Nanobody variants against a barstar domain-containing protein

The target is a barstar (barnase inhibitor) domain-containing protein, with this sequence: MINLAVRDDSGHAVARARAGVQWSAAFARLDPAEFPMLHALVPDGDAMFNGRQVPLLLAELDRLPAACEGDWVAEARELCDVVERGMHLYLWFLGD

The starting nanobody, numbered sequentially and not by an antibody scheme, is: AVQLQASGGGFVQPGGSLRLSCAASGFTLDTASVGWFRQAPGKEREFVSYIRSDDGSTYYADSVKGRFTISRDNSKNTVYLQMNSLRAEDTATYYCAKRNVEIVLFTDSYFKYWGQGTQVTVSS

The predicted pose of the binder on its target:
């Protein structure tokens, strides 16, 4: 499971999602041209996105296939909004 | 439509008690973080108390620990703030607010949905 959190630039948590991404083969089949950020998620690694990347990530979420959907998507949008409202905040996808 | 309605404010003498209510609609309390904030005239809005949506854990600003108790009643979809041993410095407009994710750092800018405030005045 990949957990979602917003952290400041010192690594301190600001917000977190209750639902995680259940990584599956459907994520590996995402077209890298359409999903450059979400295609790169790995179940045993971390990914981090800054405030300039958030609008692009939101666009990827808007076109996410049903096979990749889950309770995490609504919370991911909320965390993106937290990043946009603050300064020096980062959205983290935290693998095992 | 997400709505929060704070109520229960009033005038009280120092040492007195009040119970504030935050009635929620458009969501259930088990899916959202709810917190209380307050703002005195001429001051910035400050954190008072917060209850986690997942396990019901409670958090308090240092200035209110031991005097205030946050709780929730999911059957009434309402969060309460029991305020005991009130002091003049507790005089403020009290607001309840929420976010659909868990907040770890209790800064007002991270809460999205805000109720209208209820006035608490502590005076001799």
């Amino acid at each position: 499971m990949i957990n979602l959190a917003v952290r400041d630039d010192s690594g301190h948590a600001v917000a977190r999602a209750r639902a995680g991404v259940q990584w599956s083969a459907a994520f590996a089949r995402l077209d890298p041209a359409e999903f450059p950020m979400l295609h790169a998620l790995v179940p045993d690694g971390d990914a981090m996105f800054n405030g300039r990347q958030v609008p692009l990530l939101l666009a990827e979420l808007d076109r996410l296939p049903a096979a990749c959907e889950g309770d995490w998507v609504a919370e991911a949008r909320e965390l993106c909004d937290v990043v946009e409202r603050g300064m020096h905040l980062y959205l983290w996808f935290l693998g095992d | 439509a997400v709505q929060l309605q704070a109520s229960g404010g009033g005038f009280v003498q120092p040492g007195g008690s009040l119970r504030l209510s935050c009635a929620a609609s458009g969501f259930t309390l088990d899916t959202a973080s709810v917190g209380w904030f307050r703002q005195a005239p001429g001051k910035e809005r400050e954190f008072v108390s917060y209850i986690r949506s997942d396990d019901g854990s409670t958090y308090y600003a240092d200035s209110v620990k031991g005097r205030f108790t946050i709780s929730r009643d999911n059957s009434k979809n309402t969060v309460y703030l029991q305020m005991n041993s009130l002091r003049a410095e507790d005089t403020a407009t009290y607001y309840c607010a929420k976010r659909n994710v868990e907040i770890v750092l209790f800064t007002d800018s991270y809460f999205k949905y805000w109720g209208q405030g209820t006035q608490v005045t502590v005076s001799s």

All structures, and all gains or losses in binding, are computed rather than measured.

The first design carries S53Y in the nanobody's CDR2 and ranks far lower than the starting sequence, which remains the reference. The original serine only grazes target R18, and with tyrosine the complex cannot be modelled with confidence. So faint a starting contact does not explain the size of the loss.

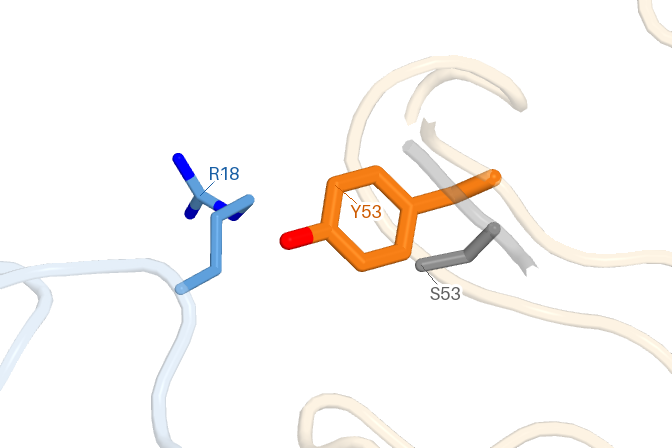
S53Y beside target R18, with the old side chain in gray, the new one in orange and the target in blue. Throughout, dashed lines are the polar contacts of just the one model drawn; some don't hold up in repeat predictions, and the text doesn't count them.

T31F, in CDR1, is predicted to be harmless but brings no gain, and it is not kept. Phenylalanine, like threonine, merely brushes target R18, so the ring appears to find little surface to cover. Binder E102 stops packing against R18, at no evident cost.

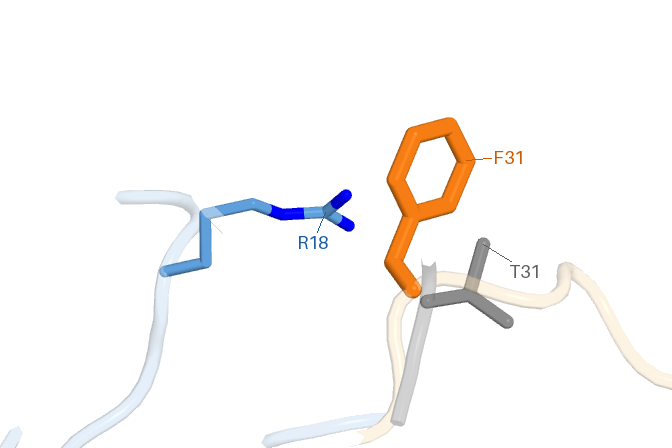
T31F shown with target R18.

V104I, in CDR3, outperforms the reference in silico and takes its place. Both residues lie against target A13, V14, A15 and R16 and share a backbone hydrogen bond with V14, in a strand of the target. Isoleucine keeps the beta branching that suits strand pairing, and its extra carbon probably fills the same site more fully. Binder E102 again loses its packing against target R18.

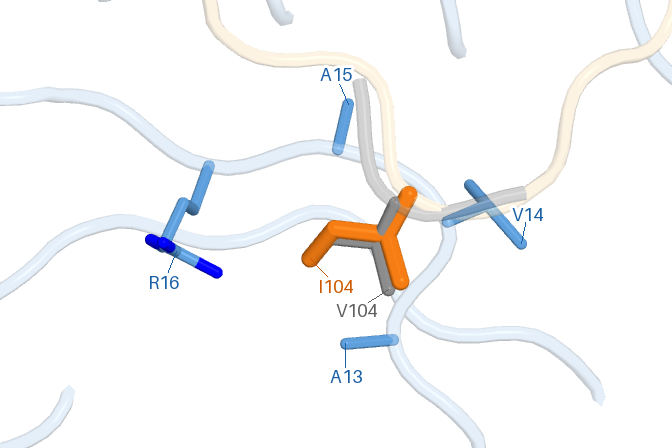
V104I with target A13, V14, A15 and R16.

With N100L added, the design ranks about level with the reference, which is retained. The asparagine rests on target E78, whereas leucine also reaches the helical residues A74 and E75 and makes a hydrogen bond from its backbone to target R18. Binder K112 comes to lie against target D81, but binder L105 loses its backbone hydrogen bond with target V14. The gains and the loss may cancel.

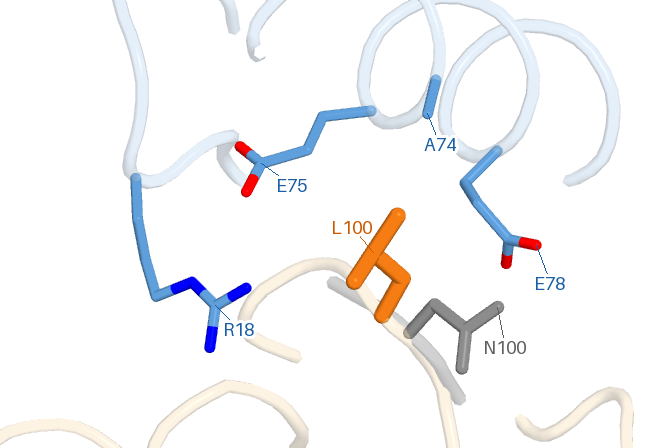
N100L with target R18, A74, E75 and E78.

S53Y+N100R is predicted to bind more weakly and is set aside. This time Y53 can be placed, lying against target R18, so the ring is not simply excluded. R100 touches target E78 as asparagine does, without the salt bridge that their opposite charges might suggest. These contacts do not reveal which mutation causes the decline.

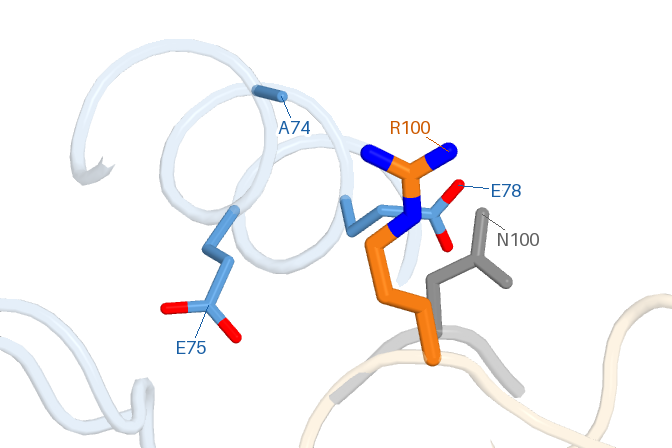
N100R with target A74, E75 and E78.

The pair N100Y+I103Q underperforms by a wide margin in silico. In the reference, binder N100 leans on target E78 and binder I103 skims target V14 and A15, while the variant has no reliable bound arrangement. A bulky ring by the helix or a polar group by the strand could disturb CDR3, but the two effects cannot be separated. Neither mutation is kept.

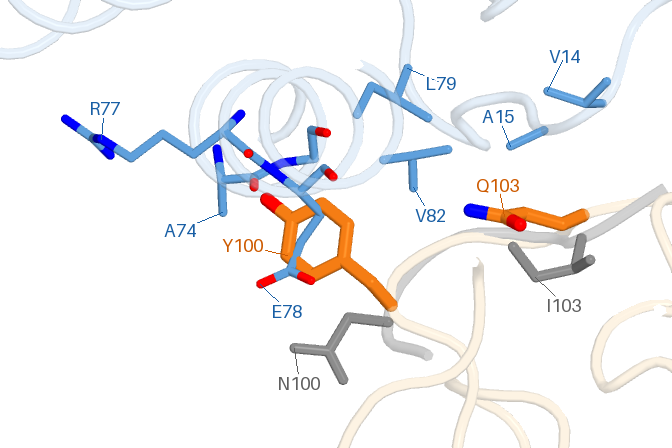
N100Y+I103Q laid onto the reference pose, with target V14, A15 and E78 among the residues drawn.

L105K is predicted to be helpful and joins V104I in the reference. Lysine preserves both the backbone hydrogen bond and the packing with target V14, plausibly because its hydrocarbon stem can stand in for leucine. The new interactions arise elsewhere, at target R18, which gains a hydrogen bond from the backbone of binder N100 and a salt bridge with binder E102. The benefit may therefore come from how the whole loop settles.

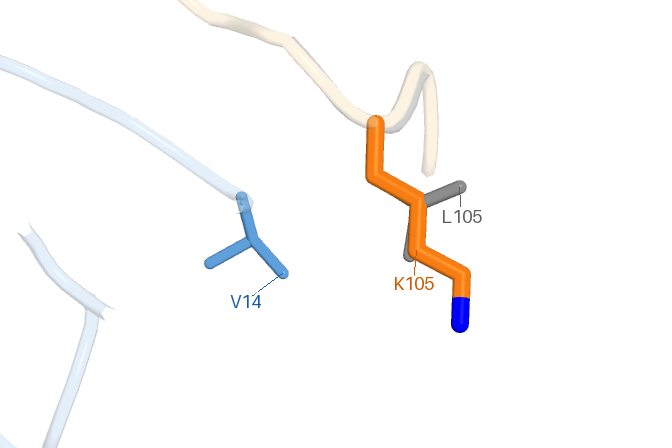
L105K beside target V14.

Next comes R99V+N100L, which is superior by the score and becomes the reference. Binder R99 forms salt bridges with target E78 and D81, but it also sits near the like charge of target R85. Valine keeps only the packing against E78. L100 lies on target A74 and E78, the backbones of binder L100 and V101 gain hydrogen bonds to E78, and binder K112 takes over the pairing with D81. Binder E102 shifts its salt bridge from target R18 to R16, and binder R52 is no longer close to the positive charge of R16.

A compact residue at position 99 may let the loop's backbone approach the helix, which would repay the loss of the arginine's salt bridges. The neutral result for N100L alone points toward R99V or the combination, but that result comes from a different reference, so the credit stays with the pair.

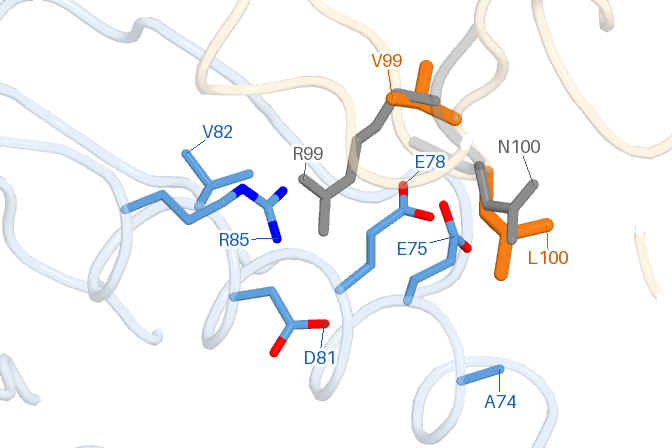
R99V+N100L with target A74, E75, E78, D81, V82 and R85.

L100G ranks lower, and leucine stays. Glycine retains the backbone hydrogen bond to target E78 but loses the one to target R18, along with the packing on target A74 and E78. Binder V101 also gives up its hydrogen bond to E78. The leucine side chain probably both covers the helix and steadies a loop that glycine leaves too flexible.

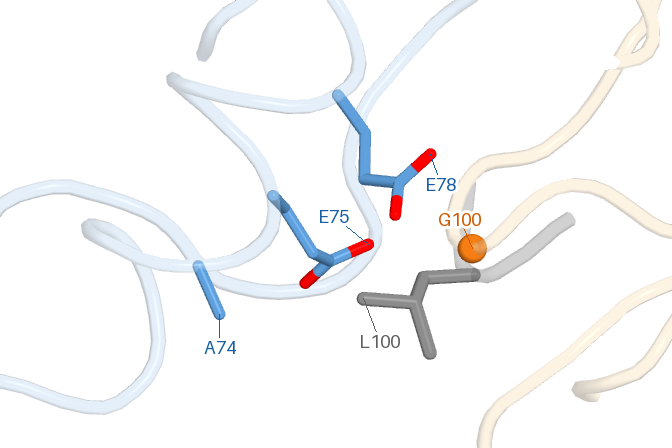
L100G with target A74, E75 and E78.

At the neighbouring position, V99Y is predicted to be very harmful and is dropped. Valine sits against target E78, whereas the larger tyrosine hardly meets it. The salt bridge from binder K112 to target D81 disappears, as does the backbone hydrogen bond from binder T31 to target R18. R18 gains a salt bridge with binder D54 but also comes near the positive binder R52. Such scattered changes suggest that the ring shifts how the nanobody is seated.

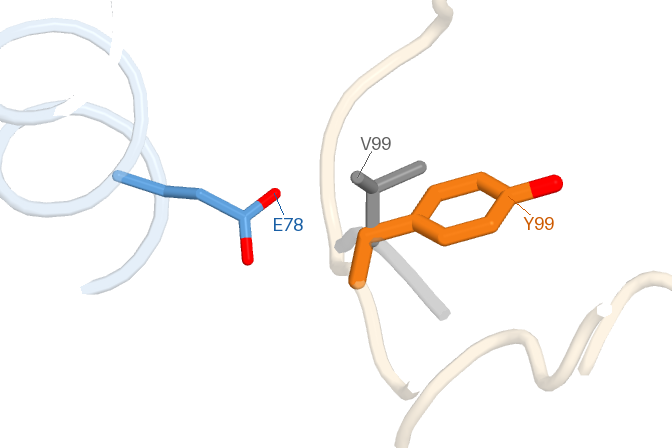
V99Y beside target E78.

I104W+K105P is far inferior by the score, leaving the reference unchanged. The original residues both pair their backbones with target V14, and the variant yields no trustworthy complex. Proline lacks the amide hydrogen used in strand pairing, and tryptophan may be too large for the site that isoleucine occupies. Either or both could be responsible.

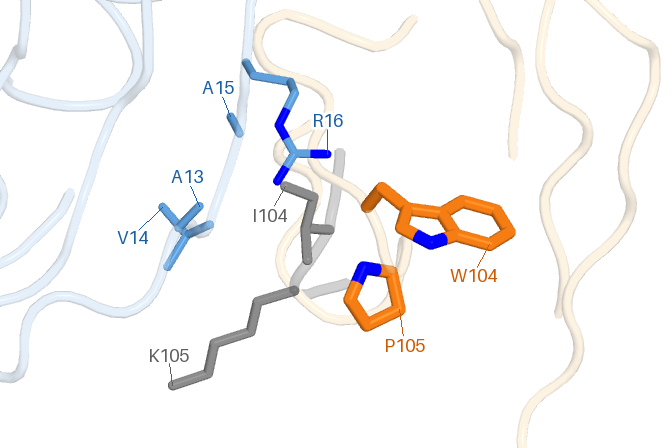
I104W+K105P laid onto the reference pose, with target A13, V14, A15 and R16.

The CDR1 mutation D30S underperforms in silico and is not adopted. Aspartate makes only glancing contact with target R18, and serine has no consistent contact with the target. Since opposite charges attract without touching, the loss may reflect a weaker electrostatic pull on the arginine.

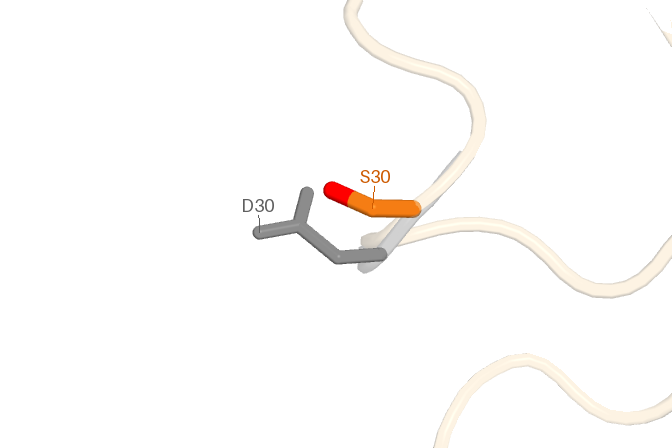
D30S, with no target residue near enough to be drawn.

Much weaker binding is predicted for L100K+K112W, so both mutations are discarded. In the reference, binder L100 covers target A74 and E78, while binder K112 pairs with target D81 and lies along target R85. The variant cannot be placed with confidence. It puts a charge at a packing position and removes one from a salt bridge, and the share of each in the loss is unknown.

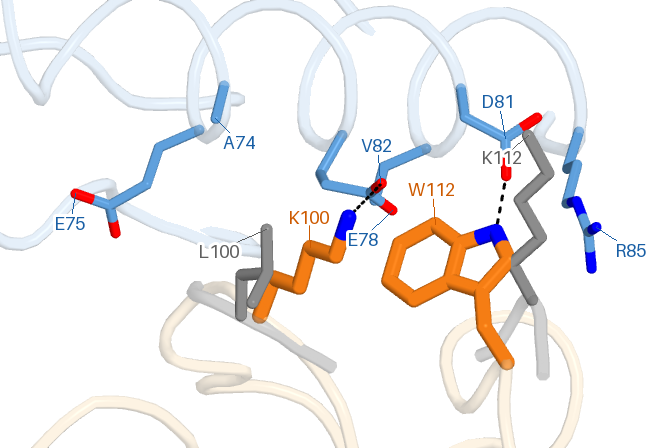
L100K+K112W with target A74, E75, E78, D81, V82 and R85.

T31L ranks lower than the reference, which keeps its threonine. Both residues make a hydrogen bond to target R18 through the backbone, so the contacts do not account for the difference. Size alone is a doubtful explanation, because an earlier reference tolerates phenylalanine here.

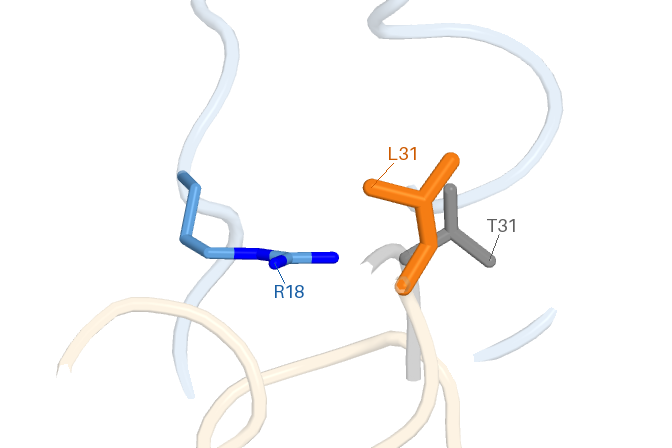
T31L beside target R18.

V99K is predicted to bind far more weakly and is not carried forward. Lysine trades the packing on target E78 for a salt bridge with target D81, and binder V101 loses its backbone hydrogen bond to E78. New contacts from binder L100 to target E75 and from binder K105 to target D8, the latter a salt bridge, do not compensate. Taken with arginine and tyrosine, this suggests that a compact fit at position 99 matters more than complementary charge.

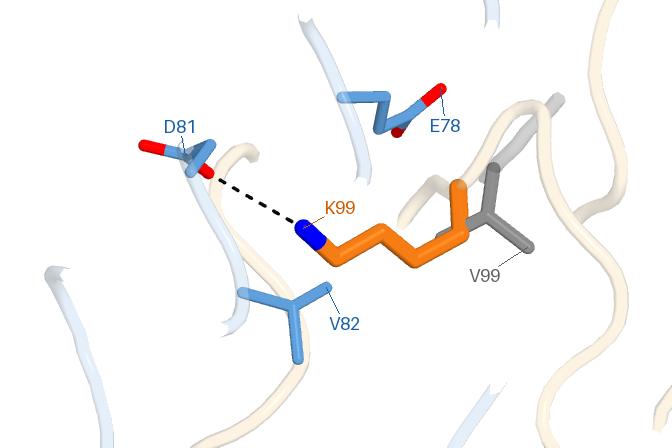
V99K with target E78, D81 and V82.

F111Y, in CDR3, ranks far lower, and the reference stands. Phenylalanine scarcely reaches target R85, while tyrosine packs against target V82 and makes a backbone hydrogen bond to R85. These apparent gains leave the result unexplained, although the added hydroxyl might be costly to bury.

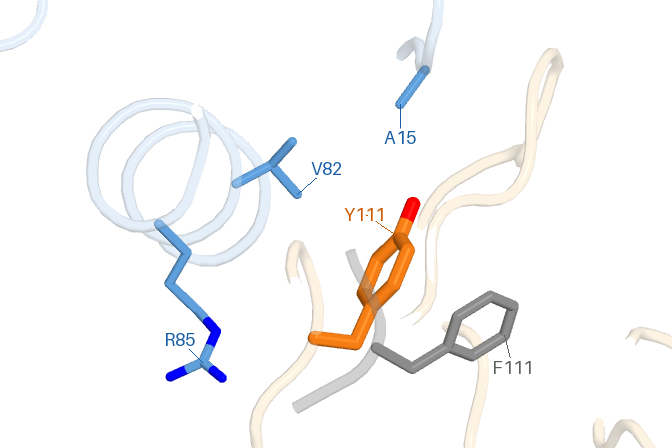
F111Y with target A15, V82 and R85.

The best design overall is R99V+N100L+V104I+L105K. It ranks far higher than the start, and its interface is predicted with confidence. Its sequence is: AVQLQASGGGFVQPGGSLRLSCAASGFTLDTASVGWFRQAPGKEREFVSYIRSDDGSTYYADSVKGRFTISRDNSKNTVYLQMNSLRAEDTATYYCAKVLVEIIKFTDSYFKYWGQGTQVTVSS

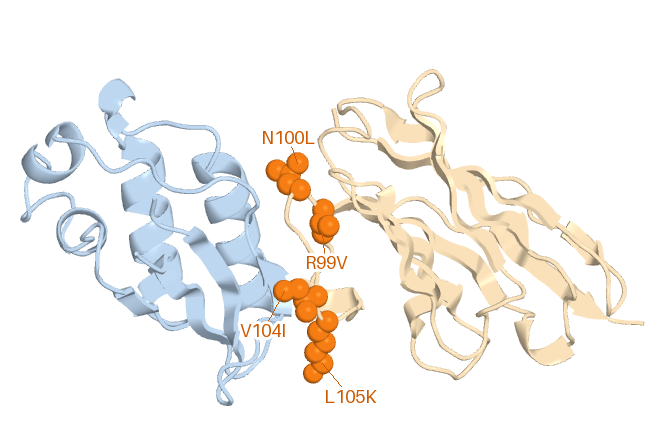
The whole final complex, with the target in pale blue, the binder in pale orange and the side chains that differ from the start as orange spheres.

The predictions favor a binder whose CDR3 pairs with a target strand while lying against a target helix. Along the strand, the backbones of binder E102, I104 and K105 make hydrogen bonds with target R16 and V14, and E102 adds a salt bridge to R16. Isoleucine is preferred to valine at position 104, and lysine to leucine at 105. Against the helix, the favored side chains are aliphatic even though the surface is acidic: binder V99, L100 and V101 pack around target E78, leaving the hydrogen bonding to the backbone. The ring of binder Y110 covers target V14, V82 and L89, and binder K112 supplies a positive partner for target D81. Near target R18, the best design keeps the small polar or acidic binder residues D30, T31, S53 and D54.

The predictions disfavor long or aromatic side chains at binder position 99, glycine at 100, serine at 30, leucine at 31, and tyrosine at 53 or 111. They also weigh heavily against N100Y+I103Q, I104W+K105P and L100K+K112W, each judged only as a pair. On this surface, an added salt bridge appears to be worth less than close packing and an intact set of backbone hydrogen bonds.